Researcher: The target is UPF0102 protein N3C_0507 from Clostridia: MINTKEIGSYGENIALEYLLNRGYKLISKNFKSHFGEIDIIVKDKDLICFVEVKTRYNNNFGLPSQSIDKNKQKRIKKASLLFVNKEKLFNFNLRYDVVEIFLNYKDDSYTINHLENAF

The starting nanobody, numbered sequentially along its chain, is: QVQLQESGGGLVQAGGSLRLSCAASGRTNLLYAIGWFRQAPGKEREFVAAVDSLGDRTYYADSVKGRFTISRDNAKNTVFLQMNSLKPEDTAVYYCAGLLELRDPGTPENYNYWGKGTQVTVSS

Here is the predicted structure of the unmutated complex.
Amino acid sequence: MINTKEIGSYGENIALEYLLNRGYKLISKNFKSHFGEIDIIVKDKDLICFVEVKTRYNNNFGLPSQSIDKNKQKRIKKASLLFVNKEKLFNFNLRYDVVEIFLNYKDDSYTINHLENAF
Amino acid sequence: QVQLQESGGGLVQAGGSLRLSCAASGRTNLLYAIGWFRQAPGKEREFVAAVDSLGDRTYYADSVKGRFTISRDNAKNTVFLQMNSLKPEDTAVYYCAGLLELRDPGTPENYNYWGKGTQVTVSS
């Protein structure tokens, strides 16, 4: 079993590859601010997408759906607006996504659930 | 992984012009910015110009402002450096470089991928 820190990094790499394969362009990973951290920032034409990655092993009899609590949603939105202001990206549309990564503990397989406009 | 290939170097008289090209291939949507650097014999590699993927913002070293223009052809994943009013001081090996993450595009240590370089020689 990969520890929690390694699971997060592994899941973020999977999510990034998924987004790149869908034609998104990477802007930043692990953007940190006073308000919080944004896992992945990608671009598609005039859209800037702020992505929260959720990674877990499927090690019980179900895969619980996890929502981002409202406080974390607010922190991500504040961090994203700081990013937009700092980089002067006022001509872009903004979107907030969740990418869920469900790892199989028996092999290297996984499944991905991409929730566009998740919050 | 990204591959970068420069072209367009050569010998030119002072006051003349050259256009350098940088063709990017591979996983090019990893690149936040593409930049040009140069290195003259016995000197440190120095920043010349860069273009980012956030609205094609451009960045120039003070020594080349007004003489060099960076541009991008998004259809071909190609970045161009138009060099006008060339001076003997511009003689160097010019390198195309790729920047993975949003960081200062003027800092060579931030760049993750480098081309092999193309020689530009400006005769007096």
């Amino acid at each position: 079993m990969i520890n929690t820190k390694e699971i997060g990094s592994y899941g973020e790499n999977i999510a990034l590859e998924y987004l790149l394969n869908r034609g998104y362009k990477l802007i930043s990973k692990n953007f940190k601010s006073h308000f919080g951290e944004i896992d992945i920032i990608v671009k598609d034409k005039d859209l800037i997408c702020f992505v929260e990655v959720k990674t877990r092993y499927n090690n019980n009899f179900g895969l619980p759906s996890q929502s981002i609590d409202k406080n974390k949603q607010k922190r991500i939105k504040k961090a994203s607006l700081l990013f937009v202001n700092k980089e002067k990206l006022f001509n872009f549309n903004l979107r907030y996504d969740v990418v869920e990564i469900f790892l199989n503990y028996k092999d290297d397989s996984y499944t991905i659930n991409h929730l566009e406009n998740a919050f | 992984q990204v591959q970068l290939q420069e072209s367009g170097g050569g010998l030119v008289q002072a006051g003349g012009s050259l256009r350098l090209s940088c063709a990017a291939s591979g996983r090019t949507n990893l690149l936040y910015a593409i930049g040009w650097f140069r290195q003259a014999p016995g000197k440190e590699r120095e920043f010349v110009a860069a273009v980012d993927s956030l609205g094609d913002r451009t960045y120039y070293a003070d020594s080349v402002k007004g003489r060099f223009t960076i541009s991008r052809d998004n259809a071909k994943n190609t970045v161009f450096l138009q060099m006008n009013s060339l001076k003997p001081e511009d003689t160097a090996v010019y390198y195309c470089a790729g920047l993975l993450e949003l960081r200062d595009p003027g800092t060579p240590e931030n760049y993750n991928y480098w081309g092999k370089g193309t020689q530009v020689t400006v005769s007096s």

Modeller: All structures and binding outcomes here come from computation, not from experiment.

Researcher: What does L100R do? The binder's Leu100, in CDR3, only grazes target Leu26 and Ile27.

Modeller: It is predicted to improve binding and becomes the running best. Arg100 brushes target Leu16 and Leu26, while binder Glu101 now rests against target Lys29. Binder Arg72 also no longer sits near the like charge of target Lys25, so the benefit may be indirect.

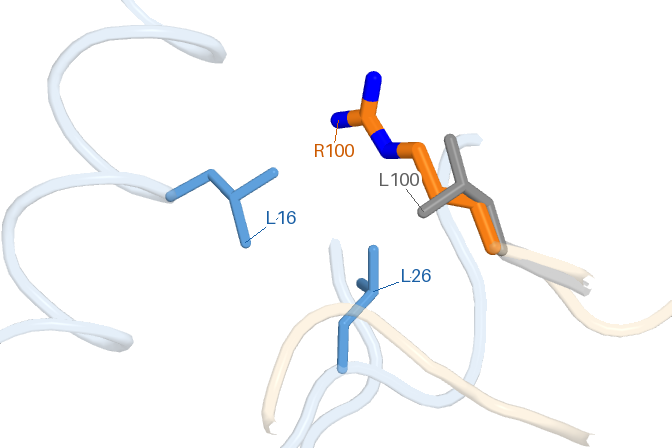
L100R beside target Leu16 and Leu26, with the old side chain gray, the new one orange and target residues blue. The close-ups each come from a single predicted structure, whose polar contacts are dashed; the text follows the consensus of the predictions, so the two can differ.

Researcher: And N29M/Y32K/L54F? In CDR1, Asn29 hydrogen-bonds to the backbone of target Leu20, Tyr24 and Leu26, and Tyr32 skims target Leu26, Ile27 and Glu87. In CDR2, Leu54 lies against target Ile27 and Leu89.

Modeller: This mutant is predicted to impair binding severely, leaving no reliable pose. Methionine cannot reproduce asparagine's side-chain hydrogen bonds, though any of the mutations could be responsible.

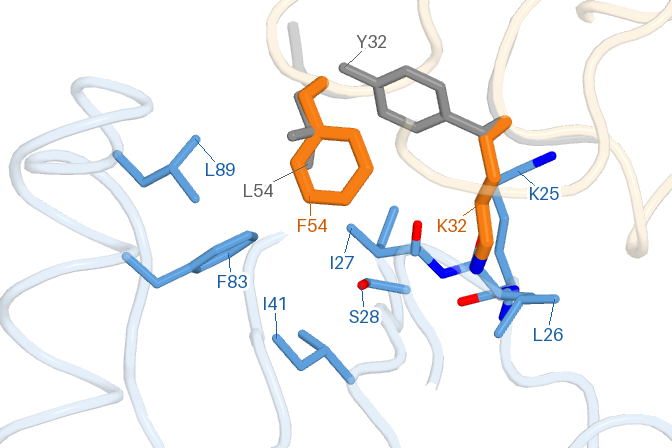
L54F and Y32K overlaid on the earlier pose, near target Leu26, Ile27 and Leu89.

Researcher: What about L102Y? CDR3's Leu102 pairs backbones with target Ile27 and touches Phe83 and Glu87 on a target helix.

Modeller: Predicted binding is greatly impaired, and the model cannot place the binder confidently. The larger ring may fit poorly with the loops as they stand.

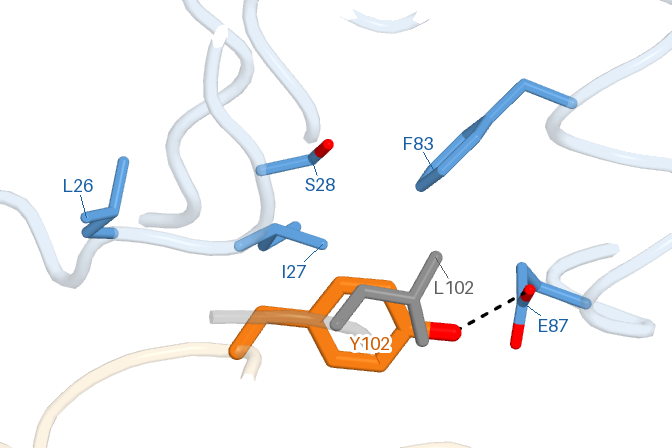
L102Y near target Ile27, Phe83 and Glu87.

Researcher: G106R changes a CDR3 glycine with no stable target contact. What happens?

Modeller: Predicted binding is essentially unchanged, so the running best stays. Arg106 makes no lasting contact either. Binder Arg72 is near target Lys25 again, suggesting that this repulsion matters little.

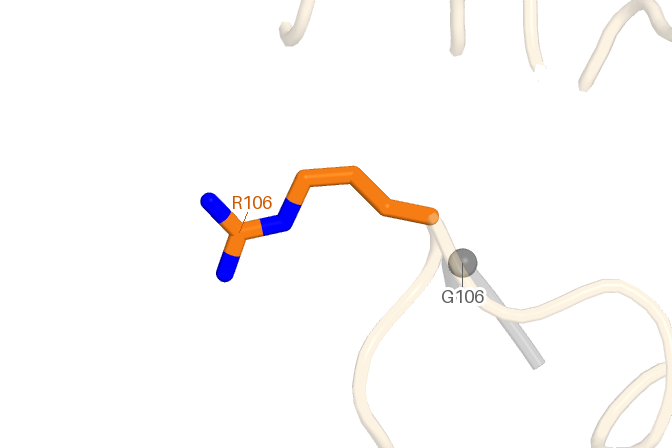
G106R, with no target residue close enough to draw.

Researcher: How does R27T fare? CDR1's Arg27 forms a salt bridge with target Glu17 and leans on target Leu20.

Modeller: It is predicted to impair binding sharply, with no dependable pose. Threonine is short and neutral, so it probably cannot reach the glutamate or replace the charge pairing.

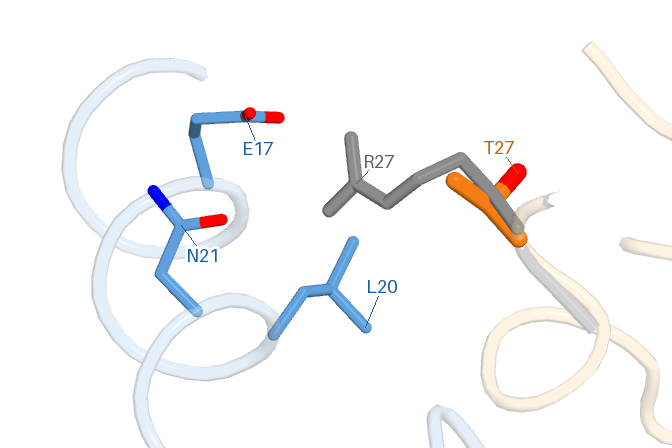
R27T overlaid on the earlier pose, near target Glu17, Leu20 and Asn21.

Researcher: And G55L/L102Y/P105V? Leu102 sits against target Ile27, Phe83 and Glu87, while Gly55 in CDR2 and Pro105 in CDR3 have no regular contacts.

Modeller: Together they are predicted to improve binding, giving a new running best. Leu55 covers the hydrophobic Leu89 and Phe92 of a target loop. Tyr102 keeps leucine's contacts, reaches target Ser28 and Phe31, and hydrogen-bonds to Glu87. Val105 stays clear, and the CDR2 backbone gains hydrogen bonding to target Lys43. Since L102Y alone was predicted to impair binding, tyrosine seems to need one or both companion mutations.

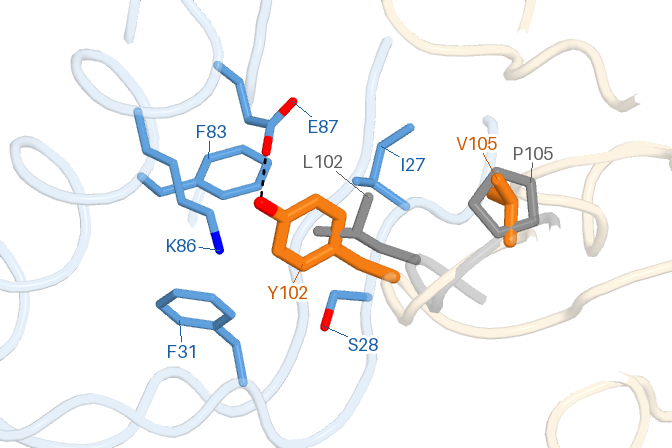
L102Y and P105V, with target Ile27, Phe31, Phe83 and Glu87.

Researcher: What does N29W do? Asn29 bonds to the target backbone at Leu20, Tyr24 and Leu26.

Modeller: The prediction is heavily impaired binding and no trustworthy pose. A small amide can both donate and accept hydrogen bonds where this target helix gives way to a strand, and a bulky indole probably cannot substitute.

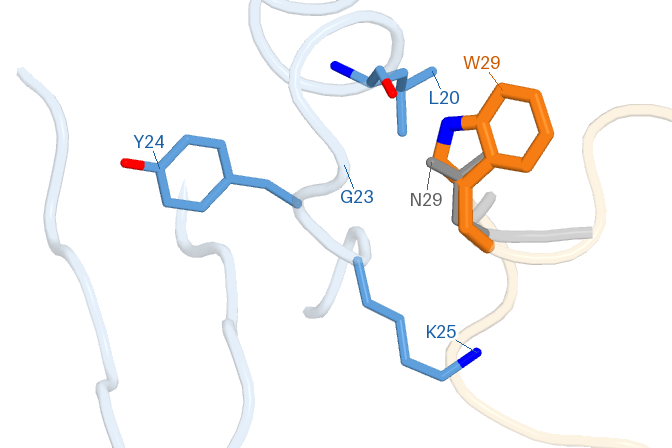
N29W overlaid on the earlier pose, near target Leu20, Tyr24 and Lys25.

Researcher: What about T107I/P108L, at CDR3 positions with no persistent target contact?

Modeller: The pair is predicted to improve binding and joins the running best. Neither new side chain engages the target, though binder Tyr102 now also packs against target Ile27. The loop may settle differently, but the contacts explain little.

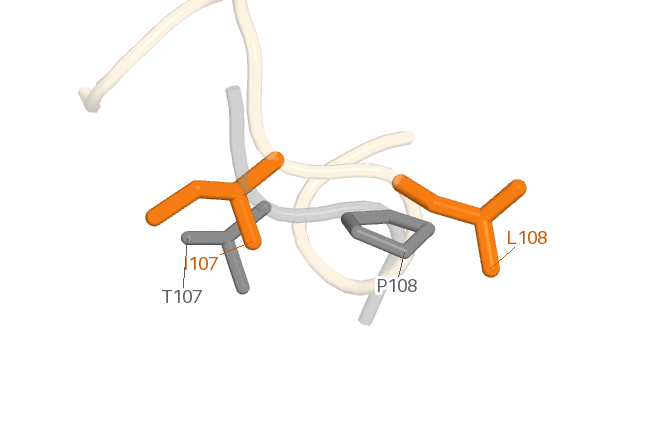
T107I and P108L, with no target residue close enough to draw.

Researcher: And L30F/L54A/Y102M? CDR1's Leu30 touches target Leu20, Leu54 meets target Ile27, Glu87 and Leu89, and Tyr102 spans target Ile27, Phe31, Phe83 and Glu87.

Modeller: Binding is predicted to be badly impaired, and the pose becomes uncertain. Alanine offers less hydrophobic surface, methionine lacks the hydroxyl and phenylalanine adds bulk; any could contribute.

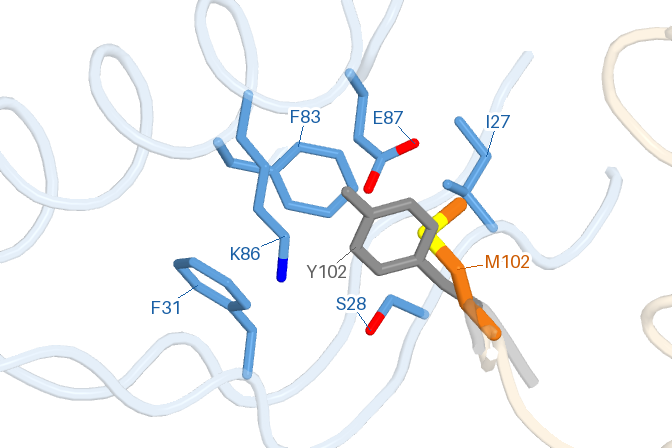
Y102M near target Ile27, Phe31, Phe83 and Glu87.

Researcher: How does L30V/I34V/D52E fare? Leu30 rests on target Leu20, while Ile34 in CDR1 and Asp52 in CDR2 stay off the target.

Modeller: This mutant is predicted to improve binding and takes over as the running best. Val30 still meets Leu20, Val34 and Glu52 make no stable contact, and binder Leu31 gains a backbone hydrogen bond to target Lys25. CDR1 may sit more snugly, though no single mutation can be credited.

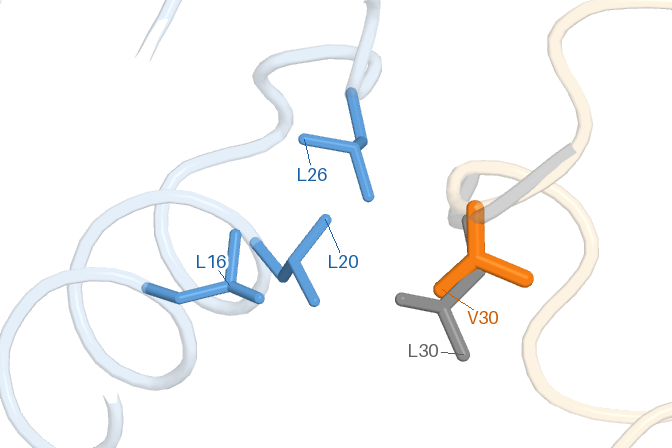
L30V near target Leu16, Leu20 and Leu26.

Researcher: What of N29Y/L31N/S53G? Asn29 bonds to the target backbone, Leu31 has that bond to Lys25, and CDR2's Ser53 contacts target Lys25 and Lys43.

Modeller: They are predicted to impair binding drastically, with no credible pose. Losing asparagine's amide is a likely cause, as with N29W, but the other mutations may add to it.

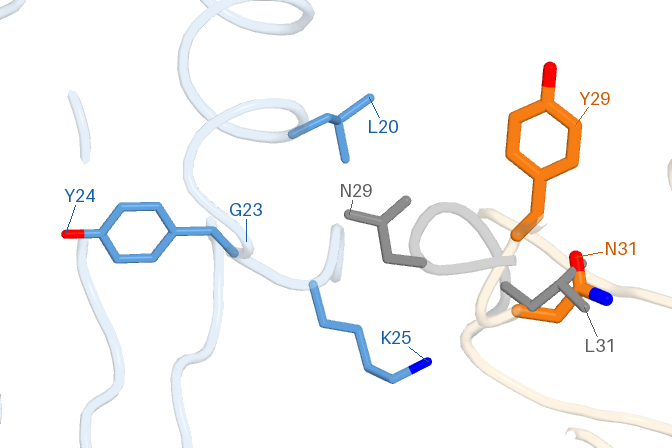
N29Y and L31N overlaid on the earlier pose, near target Leu20, Tyr24 and Lys25.

Researcher: And V30F/S53Q/L54R? Val30 touches target Leu20, Ser53 target Lys25 and Lys43, and Leu54 target Ile27, Glu87 and Leu89.

Modeller: Predicted binding is severely impaired, and no clear pose emerges. Every side chain grows, so crowding is plausible, and arginine would bring positive charge to a partly hydrophobic patch flanked by lysines.

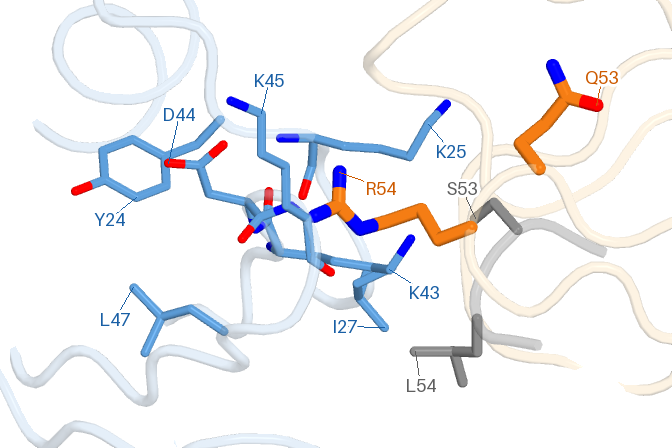
L54R and S53Q overlaid on the earlier pose, near target Lys25, Ile27 and Lys43.

Researcher: What about V30L/L55Y/E101D? Val30 meets target Leu20, Leu55 covers target Leu89 and Phe92, and CDR3's Glu101 grazes target Leu26, Ile27 and Lys29.

Modeller: This combination is predicted to impair binding greatly, leaving the placement unresolved. Earlier designs accommodated Leu30, so suspicion falls more on the bulkier Tyr55 or the shorter Asp101.

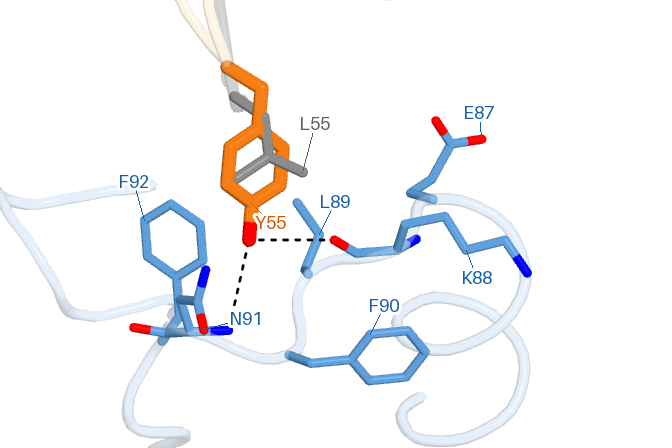
L55Y near target Lys88, Leu89 and Phe92.

Researcher: And N29A/V30I? Both residues touch target Leu20, and Asn29 makes its bonds to the target backbone.

Modeller: Predicted binding is strongly impaired, without a settled pose. Alanine is too small to crowd anything, which points to the lost amide, although Ile30 is not tested separately.

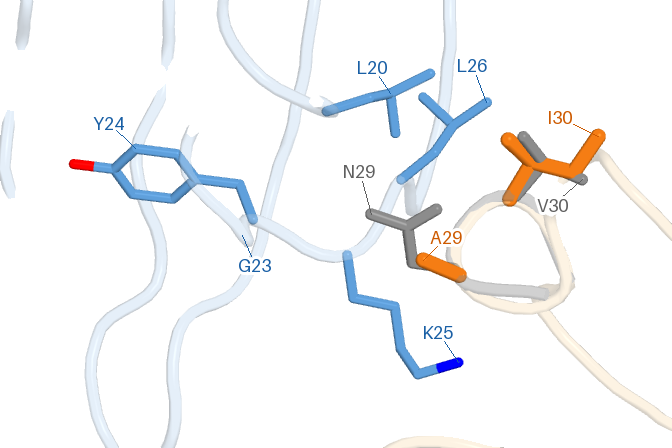
N29A and V30I overlaid on the earlier pose, near target Leu20, Tyr24 and Leu26.

Researcher: What does L31Y/R57E do? Leu31's backbone bonds to target Lys25, while CDR2's Arg57 forms a salt bridge with target Glu87 and bonds to its backbone.

Modeller: It is predicted to impair binding heavily, with no convincing pose. The charge reversal would replace attraction to Glu87 with repulsion, though Tyr31 may share the blame.

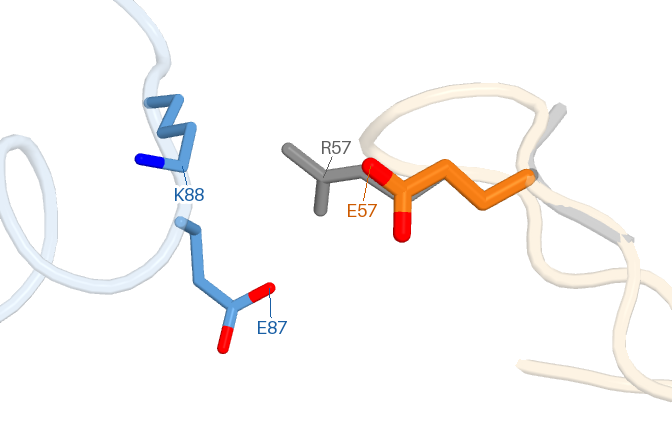
R57E overlaid on the earlier pose, near target Glu87 and Lys88.

Researcher: And Y32M? Tyr32 makes only light contact with target Leu26 and Ile27.

Modeller: Binding is predicted to be sharply impaired, and the pose is no longer reliable. Such light contacts don't explain that; perhaps the ring supports the binder's own loops.

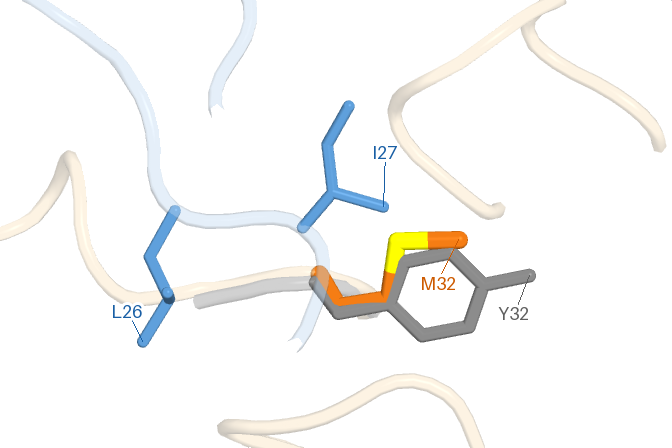
Y32M near target Leu26 and Ile27.

Researcher: How about R27F/L54Y? Arg27 engages target Glu17, Leu20 and Asn21, and Leu54 lies against target Ile27, Glu87 and Leu89.

Modeller: The model predicts greatly impaired binding and finds no firm pose. As with R27T, the salt bridge cannot form, and tyrosine may also be too large for leucine's place.

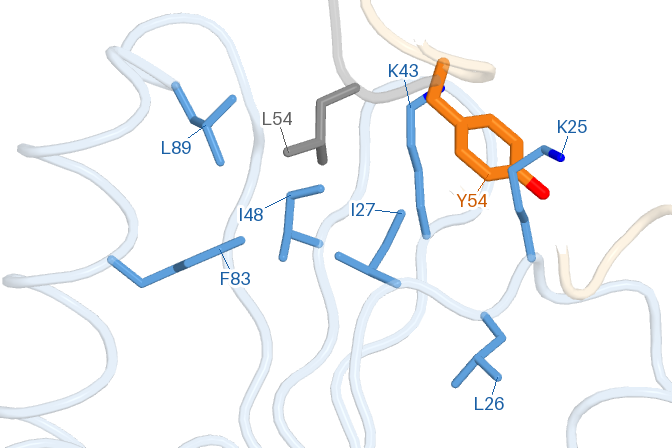
L54Y overlaid on the earlier pose, near target Ile27, Phe83 and Leu89.

Researcher: What does L55V do? Leu55 rests on target Leu89 and Phe92.

Modeller: It is predicted to impair binding severely, leaving no dependable pose. Valine is shorter and branches nearer the backbone, so it may miss the patch or strain the loop. Lost contact alone seems insufficient, since earlier designs held a pose with glycine here.

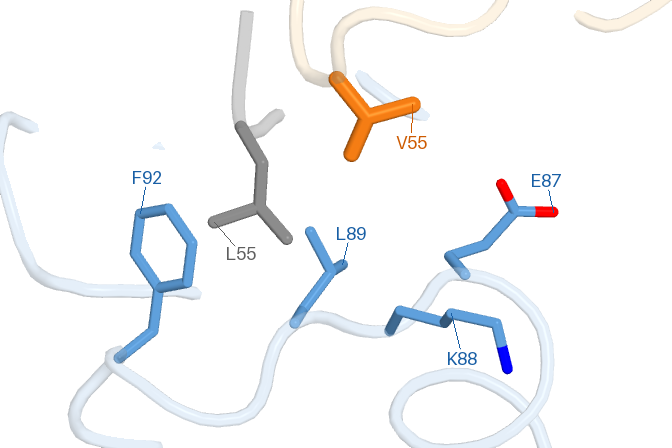
L55V near target Leu89 and Phe92.

Researcher: Which design is best overall?

Modeller: The one carrying L30V/I34V/D52E/G55L/L100R/L102Y/P105V/T107I/P108L, with a confident modelled interface and predicted binding far better than at the start: QVQLQESGGGLVQAGGSLRLSCAASGRTNVLYAVGWFRQAPGKEREFVAAVESLLDRTYYADSVKGRFTISRDNAKNTVFLQMNSLKPEDTAVYYCAGLREYRDVGILENYNYWGKGTQVTVSS

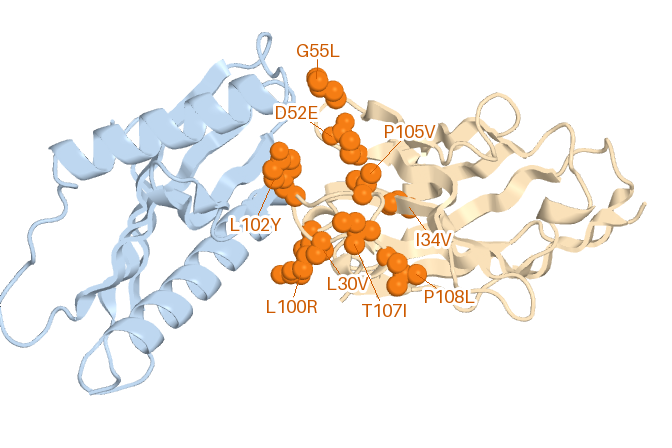
The whole final complex, with the target pale blue, the binder pale orange and side chains that differ from the start as orange spheres.

Researcher: What does this target want from a binder?

Modeller: The predictions favor arginines at binder positions 27 and 57, facing target Glu17 and Glu87, and asparagine at 29 to bond with the backbone around target Tyr24. They favor compact aliphatic side chains on the hydrophobic patches: Val30 on target Leu20, Leu54 on target Ile27 and Leu89, and Leu55 on target Leu89 and Phe92. Position 102 pairs backbones with target Ile27, and tyrosine there adds a hydrogen bond to Glu87, but is favored only alongside G55L/P105V.

They argue against removing or reversing those charges, replacing Asn29 or Tyr32, and shortening Leu55. Aromatics at 30, 54 or 55 also look unfavorable, although they appear only in combination with other mutations.